Our starting design is a 64-residue minibinder that lays its second and third helices against a helical patch on a PadR N-terminal domain-containing transcription regulator from Candidatus Omnitrophota.

The target: MIEHELLFLGLLKNGPKHGYEIKRLIEEELFPFVGLKIKSIYYPLKTMEKLGLVKKDVGREGKWPEKYVYSLTSKGEKIFDHLITESFLSIERPYFNIDLSLYFLEYVDKPIAKRQLRGRILFLRRIRRELQSLKKTMKTPRRHLEVIVDHDLDLVEAEIRSIGRLMEALS

The starting binder: GLREYFRDAVRAIAKVEAQDEAENQIFDAAENYLAIFVGPGNYTSADTAYLMGIILEFVEEARA

The two are predicted to dock like this:
């Protein structure tokens, strides 16, 4: 919930956008850094319009494939300022999806567990290569984005190492 | 089955010496299968990782 409101209000901070622009920003510019996927932008935008946080206008071009333009209201700007400020203290004990599986590892046939964990490691190594490439190709020296990529790399590396040690113990 | 379907890809991957390149080809083979037989938007990273594990086993057999 807070993630959706923070996300969409934040994307509209620098001006009105068509839905396709919002979708492109999420998929092409945000996802490489934060890994967040959204199946649909329209339900969250509709909800925020009902709450008075965004304004939806019909495009004047008439033939545009997507006719709606979204922009922040004054209420939306104020809510964003509150959400971003509070977000720095939104702290929870992290949940990692693999940990539950490992808690019950004794119920899994070892060859099957090893196969699945090897596939997972291959996928994680692919993610690592993508993040390393992103770091090398960033043209803008925006320090906070570099911190995000380094944070993502630290987490991916930690999981690769931990699962690798487990697979050695399963041998 | 999957073994027959991936036979040619496995043979090609088994000849690749660079680990990162072999892993990329395993990823590509898994994704291509899912795109053809399951369809874009109908599979998850778990599906891809599963096939990557299976293809890796086939590659190791081919290299043995």

The patch runs from Arg115 to Arg129, so residues numbered above 100 are always the target's, and the others the binder's. Arginines surround a hydrophobic center, Leu122 and Phe123. The binder covers that center with Phe27, Met52, Leu56 and their neighbors, and meets the arginines with Asp20, Glu23, Asn24, Glu57 and Glu60.

Every structure and outcome here is a computed prediction, untested by experiment. Each variant is compared with the parent, the best design so far.

## Positions 49 and 50

With p.Ala49Tyr and p.Tyr50Asp, predicted association is disfavored relative to the parent. Tyr49 packs against Gly119, Arg120 and Phe123, which alanine only grazed, and hydrogen-bonds to Arg120. Asp50 trades packing on Gln116 for a hydrogen bond. But Glu57 loses its salt bridge to Arg115, perhaps outweighing those gains.

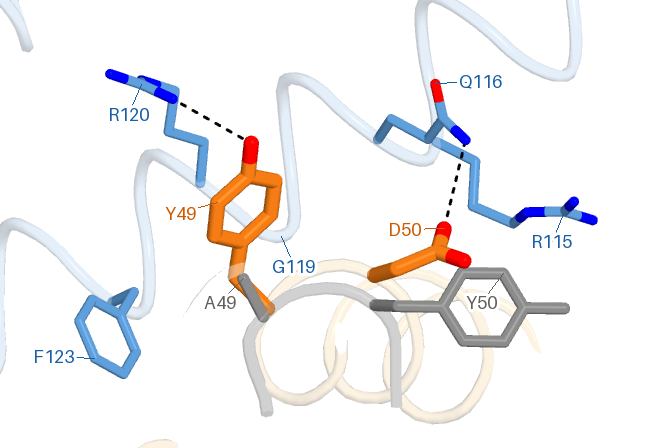
Here are p.Ala49Tyr and p.Tyr50Asp near Gln116, Arg120 and Phe123, with old side chains gray, new ones orange and target residues blue. Here and below, any dashes link polar atoms that lie close in one sampled model; only those that persist from model to model count as bonds in the text.

## Positions 20, 24, 26 and 60

The combination p.Asp20Ala, p.Asn24Arg, p.Ile26Ala and p.Glu60Lys greatly hurts predicted binding. No reliable pose emerges. The carboxylates paired with Arg129 and Arg118 are gone, and the new positive charges would face arginines, so repulsion is plausible.

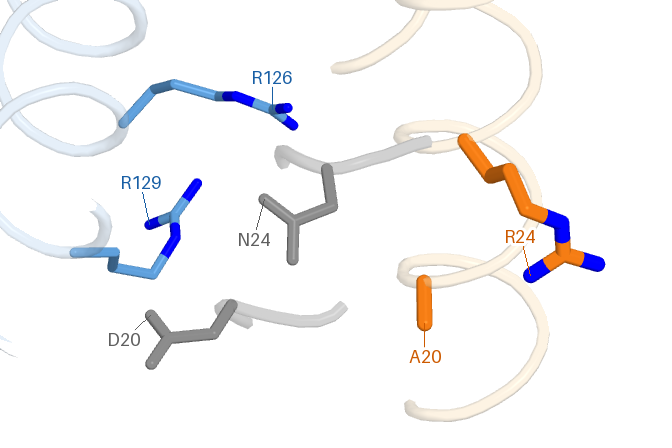
Overlaid on the parent's pose, p.Asn24Arg and p.Asp20Ala appear with Arg126 and Arg129.

## Positions 27 and 60

Together, p.Phe27Asp and p.Glu60Trp appear highly detrimental to modelled binding. The binder's placement becomes uncertain. Aspartate cannot reproduce the aromatic packing on Phe123 and Arg126, nor tryptophan the salt bridge to Arg118.

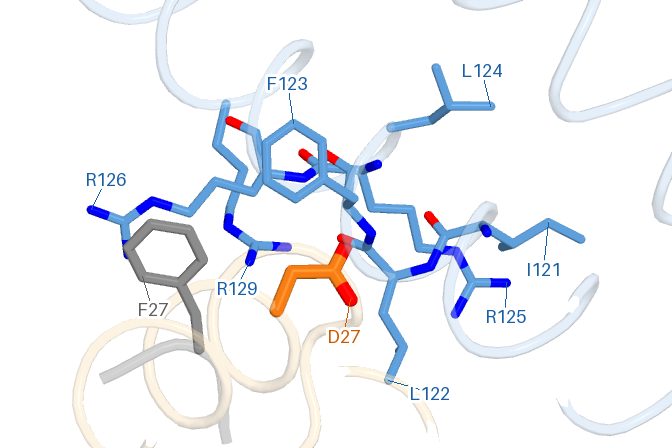
The mutation p.Phe27Asp is superimposed on the parent's pose near Phe123 and Arg126.

## Positions 19 and 23

For p.Gln19Trp with p.Glu23Tyr, computed association is strongly disfavored, with no dependable pose. Gln19 only brushed Arg125, but Glu23 packed on Leu122 while bridging Arg125 and Arg129. Losing that charge is a likely cost.

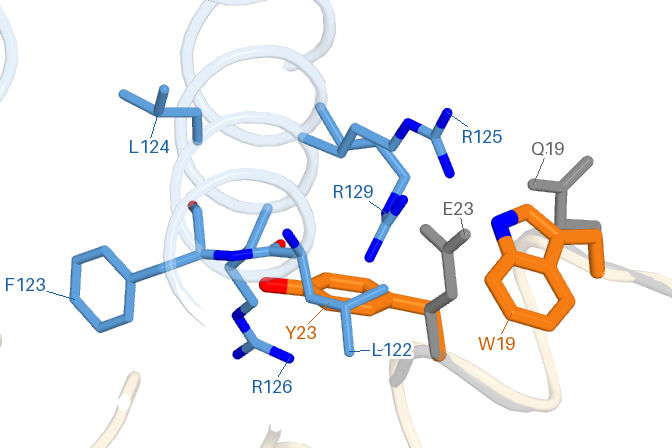
We see p.Glu23Tyr and p.Gln19Trp on the parent's pose, with Leu122, Arg125 and Arg129.

## Positions 20, 27, 49 and 57

Combining p.Asp20Gly, p.Phe27Met, p.Ala49Arg and p.Glu57Ser badly hurts predicted binding. The docking is unresolved. The acidic partners of Arg129 and Arg115 vanish, the ring against Phe123 goes, and a positive charge arrives near Arg120. Any could contribute.

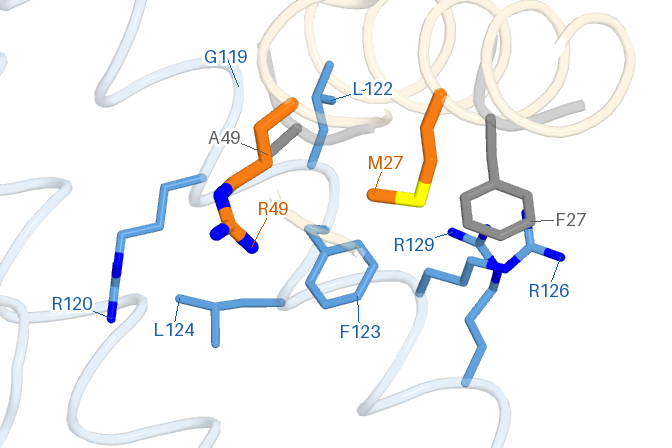
This view shows p.Phe27Met and p.Ala49Arg with Arg120, Phe123 and Arg126.

## Positions 23 and 53

The pair p.Glu23Ser and p.Gly53Pro appears very detrimental to predicted binding, leaving no trustworthy pose. Serine is short and uncharged, a poor substitute between Arg125 and Arg129. Proline, lacking a backbone amide hydrogen, may also distort the third helix near Gly119.

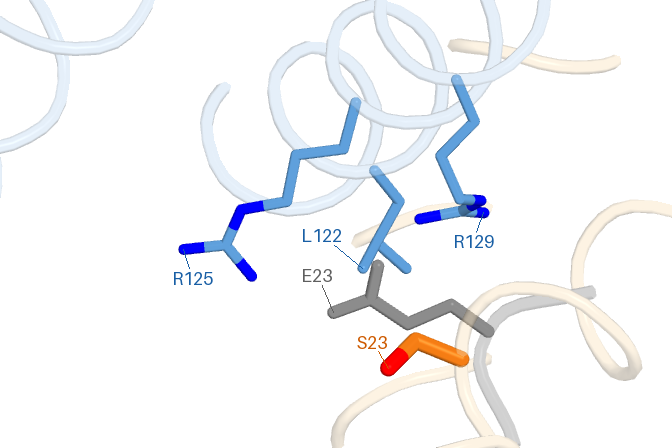
On the parent's pose, p.Glu23Ser is drawn with Leu122, Arg125 and Arg129.

## Positions 19, 20, 24 and 60

For the binder carrying p.Gln19Glu, p.Asp20Ala, p.Asn24Glu and p.Glu60Tyr, modelled association is disfavored. Glu19 gains a salt bridge to Arg125, but Ala20, Glu24 and Tyr60 hardly reach the arginines their predecessors held. Phe27 and Met52 slip off Phe123, and Glu57 loses its bridge. Charge apparently needs the right reach as well.

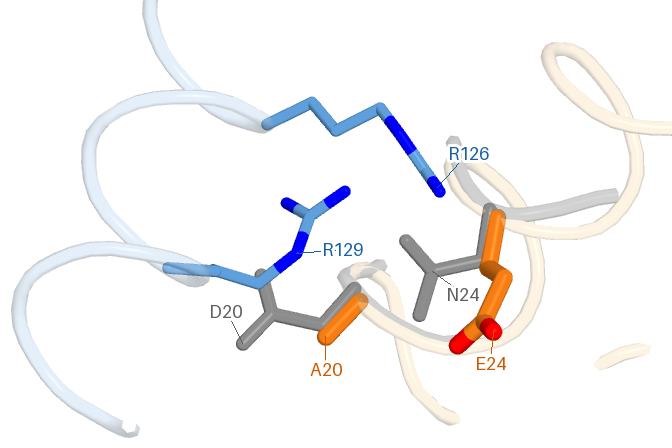
Arg126 and Arg129 accompany p.Asn24Glu and p.Asp20Ala.

## Positions 45 and 50

The change to p.Ser45Pro and p.Tyr50Arg helps predicted binding, and this variant becomes the parent. Pro45 packs on Phe123 as serine did, Arg50 largely gives up Gln116, and Ile26 settles onto Leu122. These contacts hardly explain the gain, though proline might steady the start of the third helix.

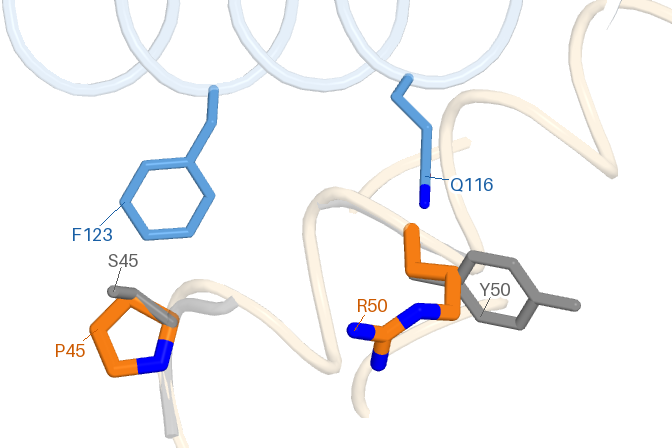
Here p.Ser45Pro and p.Tyr50Arg appear with Gln116 and Phe123.

## Positions 23, 27, 50 and 57

The set p.Glu23Leu, p.Phe27Thr, p.Arg50Leu and p.Glu57Pro appears severely detrimental to computed binding. No convincing pose remains. Arg50 contributed little contact, but leucine cannot form Glu23's salt bridges, threonine offers Phe123 less surface, and proline may disrupt the helix facing Arg115.

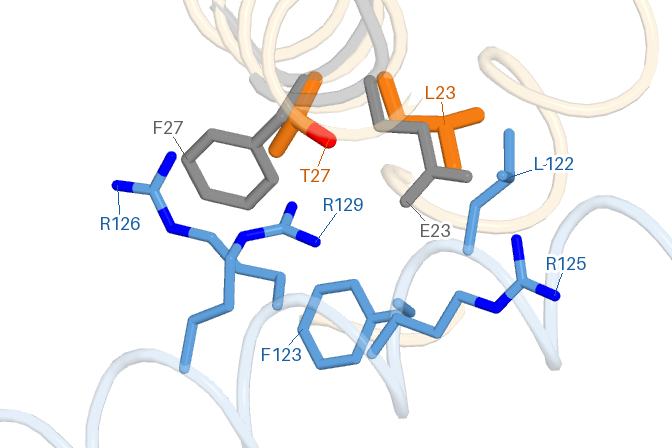
Laid onto the parent's pose, p.Glu23Leu and p.Phe27Thr are shown with Phe123, Arg125 and Arg129.

## Positions 56 and 57

With p.Leu56Asp and p.Glu57Tyr, predicted association is heavily disfavored, and the pose is uncertain. Leu56 packed on Arg118 and Leu122, where a charge may be costly to bury. Tyrosine also removes the acid beside Arg115.

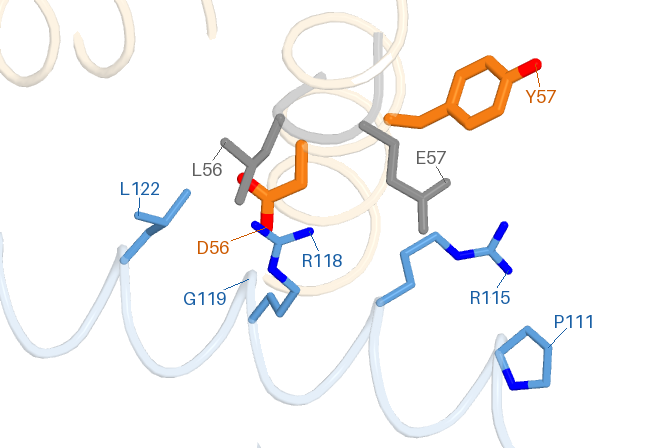
The parent's pose frames p.Leu56Asp and p.Glu57Tyr with Arg115, Arg118 and Leu122.

## Positions 45, 52, 56 and 60

Introducing p.Pro45Gly, p.Met52Lys, p.Leu56Val and p.Glu60Lys sharply hurts modelled binding. The binder finds no clear placement. Glycine and valine offer less packing surface, Lys52 puts charge where methionine covered Leu122 and Phe123, and Lys60 probably repels Arg118.

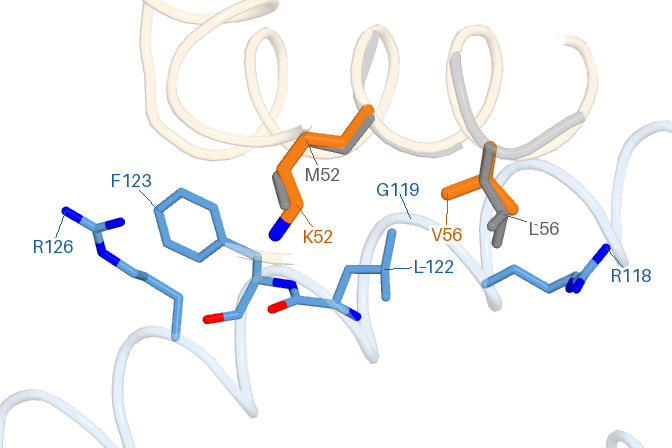
Overlaid on the parent's pose are p.Met52Lys and p.Leu56Val, with Arg118, Leu122 and Phe123.

## Positions 53 and 64

The mutations p.Gly53Val and p.Ala64Gln appear beneficial to predicted binding, and both carry forward. Valine packs on Arg115, which glycine scarcely met, and Ala49 closes onto Gly119. Packing is lost between Ile26 and Leu122, Met52 and Phe123, and Glu57 and Arg115. Position 64 makes no lasting target contact either way, so valine is the likelier contributor, though it is never tested alone.

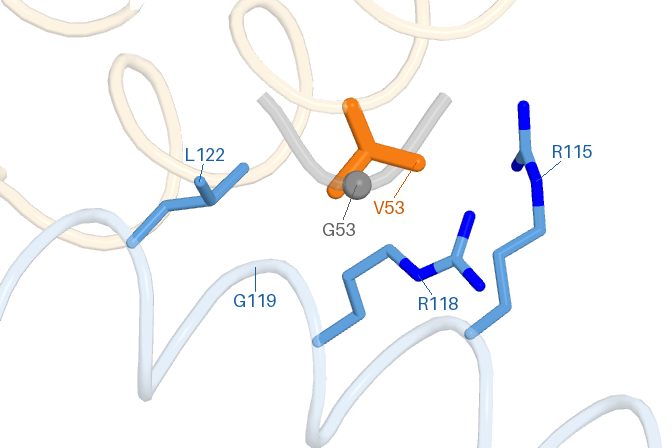
The close-up shows p.Gly53Val with Arg115, Arg118 and Gly119.

## Positions 24 and 48

For p.Asn24Asp with p.Thr48Ile, computed association is on par with the parent, which we keep. Aspartate turns hydrogen bonds to Arg126 and Arg129 into salt bridges and packs on Arg129. Ile48 rests on Phe123 as threonine did. The contacts don't explain why the added charge brings no net gain.

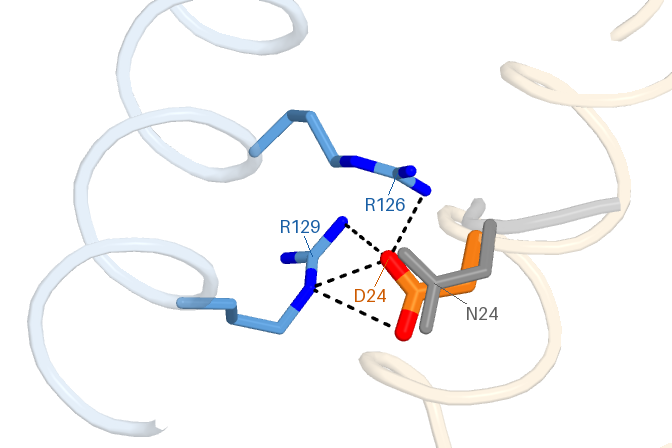
Here p.Asn24Asp is drawn beside Arg126 and Arg129.

## Positions 24, 32, 54 and 56

Combining p.Asn24Asp, p.Asn32Glu, p.Ile54Thr and p.Leu56Ala helps predicted binding, giving a new parent. Asp24 again bridges Arg126 and Arg129, while position 32 still has no steady contact. Thr54 hydrogen-bonds to Arg115, which isoleucine only skimmed. Ala56 surrenders leucine's packing on Arg118 and Leu122, but Val53 now reaches Arg118, perhaps compensating. No single mutation can claim the credit.

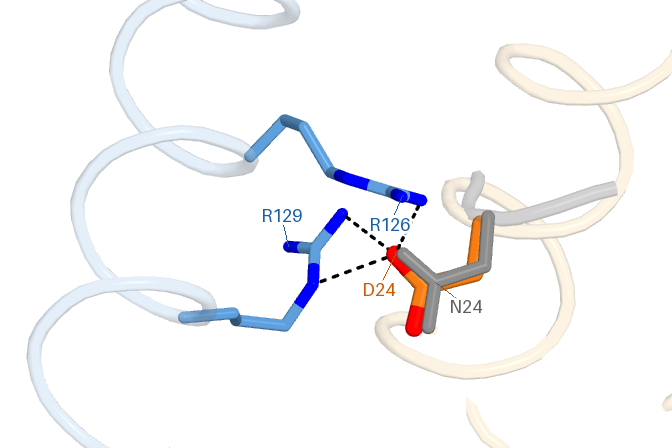
This variant's p.Asn24Asp appears with Arg126 and Arg129.

## Positions 20 and 27

Together, p.Asp20Thr and p.Phe27Tyr appear detrimental to modelled binding. Tyrosine preserves the packing on Phe123 and Arg126. Threonine still touches Arg129 but forms no salt bridge, and the parent's bridge from Asp28 to Arg126 also disappears. Weaker charge pairing is a reasonable explanation.

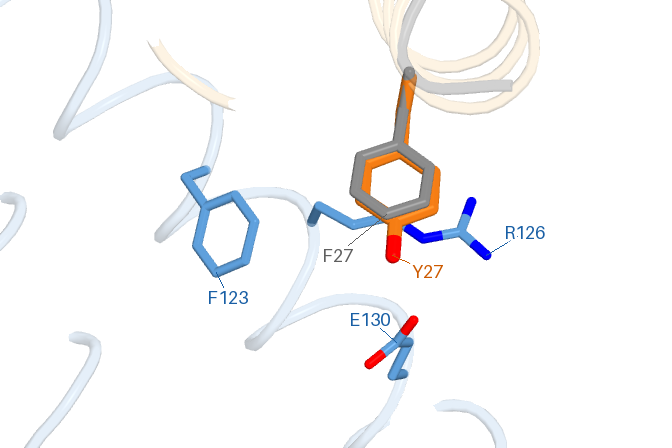
We see p.Phe27Tyr with Phe123, Arg126 and Glu130.

## Positions 24, 49, 53 and 54

For the binder carrying p.Asp24Tyr, p.Ala49Leu, p.Val53Gln and p.Thr54Glu, predicted association is strongly disfavored. The pose shifts. Tyr24 packs on Arg125 and Arg129 without aspartate's salt bridges, Leu49 keeps Gly119 but loses Phe123, Gln53 merely grazes Arg115, and Glu54 loses threonine's hydrogen bond. Asp20 leaves Arg129 and Glu23 exchanges Arg125 for Arg118, suggesting that larger side chains push the binder out of register.

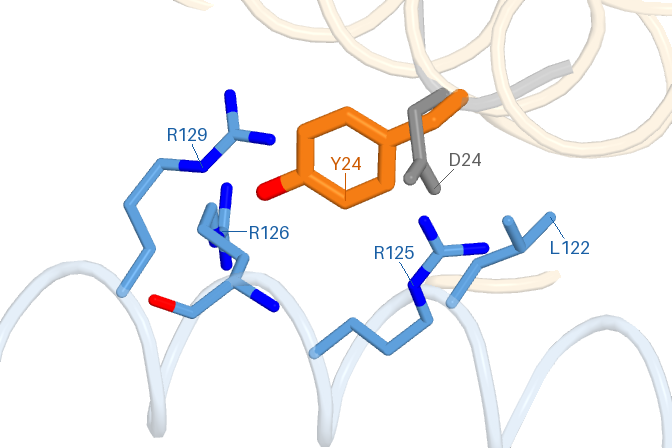
The parent is laid onto the variant's pose to show p.Asp24Tyr with Arg125, Arg126 and Arg129.

## What the target wants

The best design carries p.Asn24Asp, p.Asn32Glu, p.Ser45Pro, p.Tyr50Arg, p.Gly53Val, p.Ile54Thr, p.Leu56Ala and p.Ala64Gln. Its modelled interface is confident, and it is predicted to bind far better than the start.

Its sequence: GLREYFRDAVRAIAKVEAQDEAEDQIFDAAEEYLAIFVGPGNYTPADTARLMVTIAEFVEEARQ

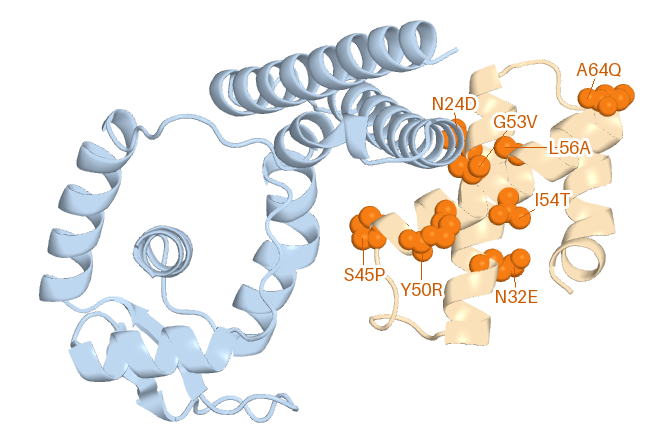
The final complex shows the target in pale blue, the binder in pale orange and the changed side chains as orange spheres.

The predictions favor well-placed acids around an uncharged center. Asp20, Glu23, Asp24 and Asp28 hold the cluster of Arg125, Arg126 and Arg129, while Glu57 and Glu60 pair with Arg115 and Arg118. In the center, aromatic Phe27 and compact Pro45, Thr48 and Ala49 cover Phe123, and hydrophobic Met52 covers Leu122. Val53 supplies nonpolar packing on the arginine side chains, Thr54 a hydrogen bond to Arg115, and in that setting alanine suffices at 56.

Since mutations always came in groups, the cautions are inferences. The predictions argue against removing or reversing the paired acids, placing charge at 27, 52 or 56, enlarging 49, and putting proline in the middle of the third helix.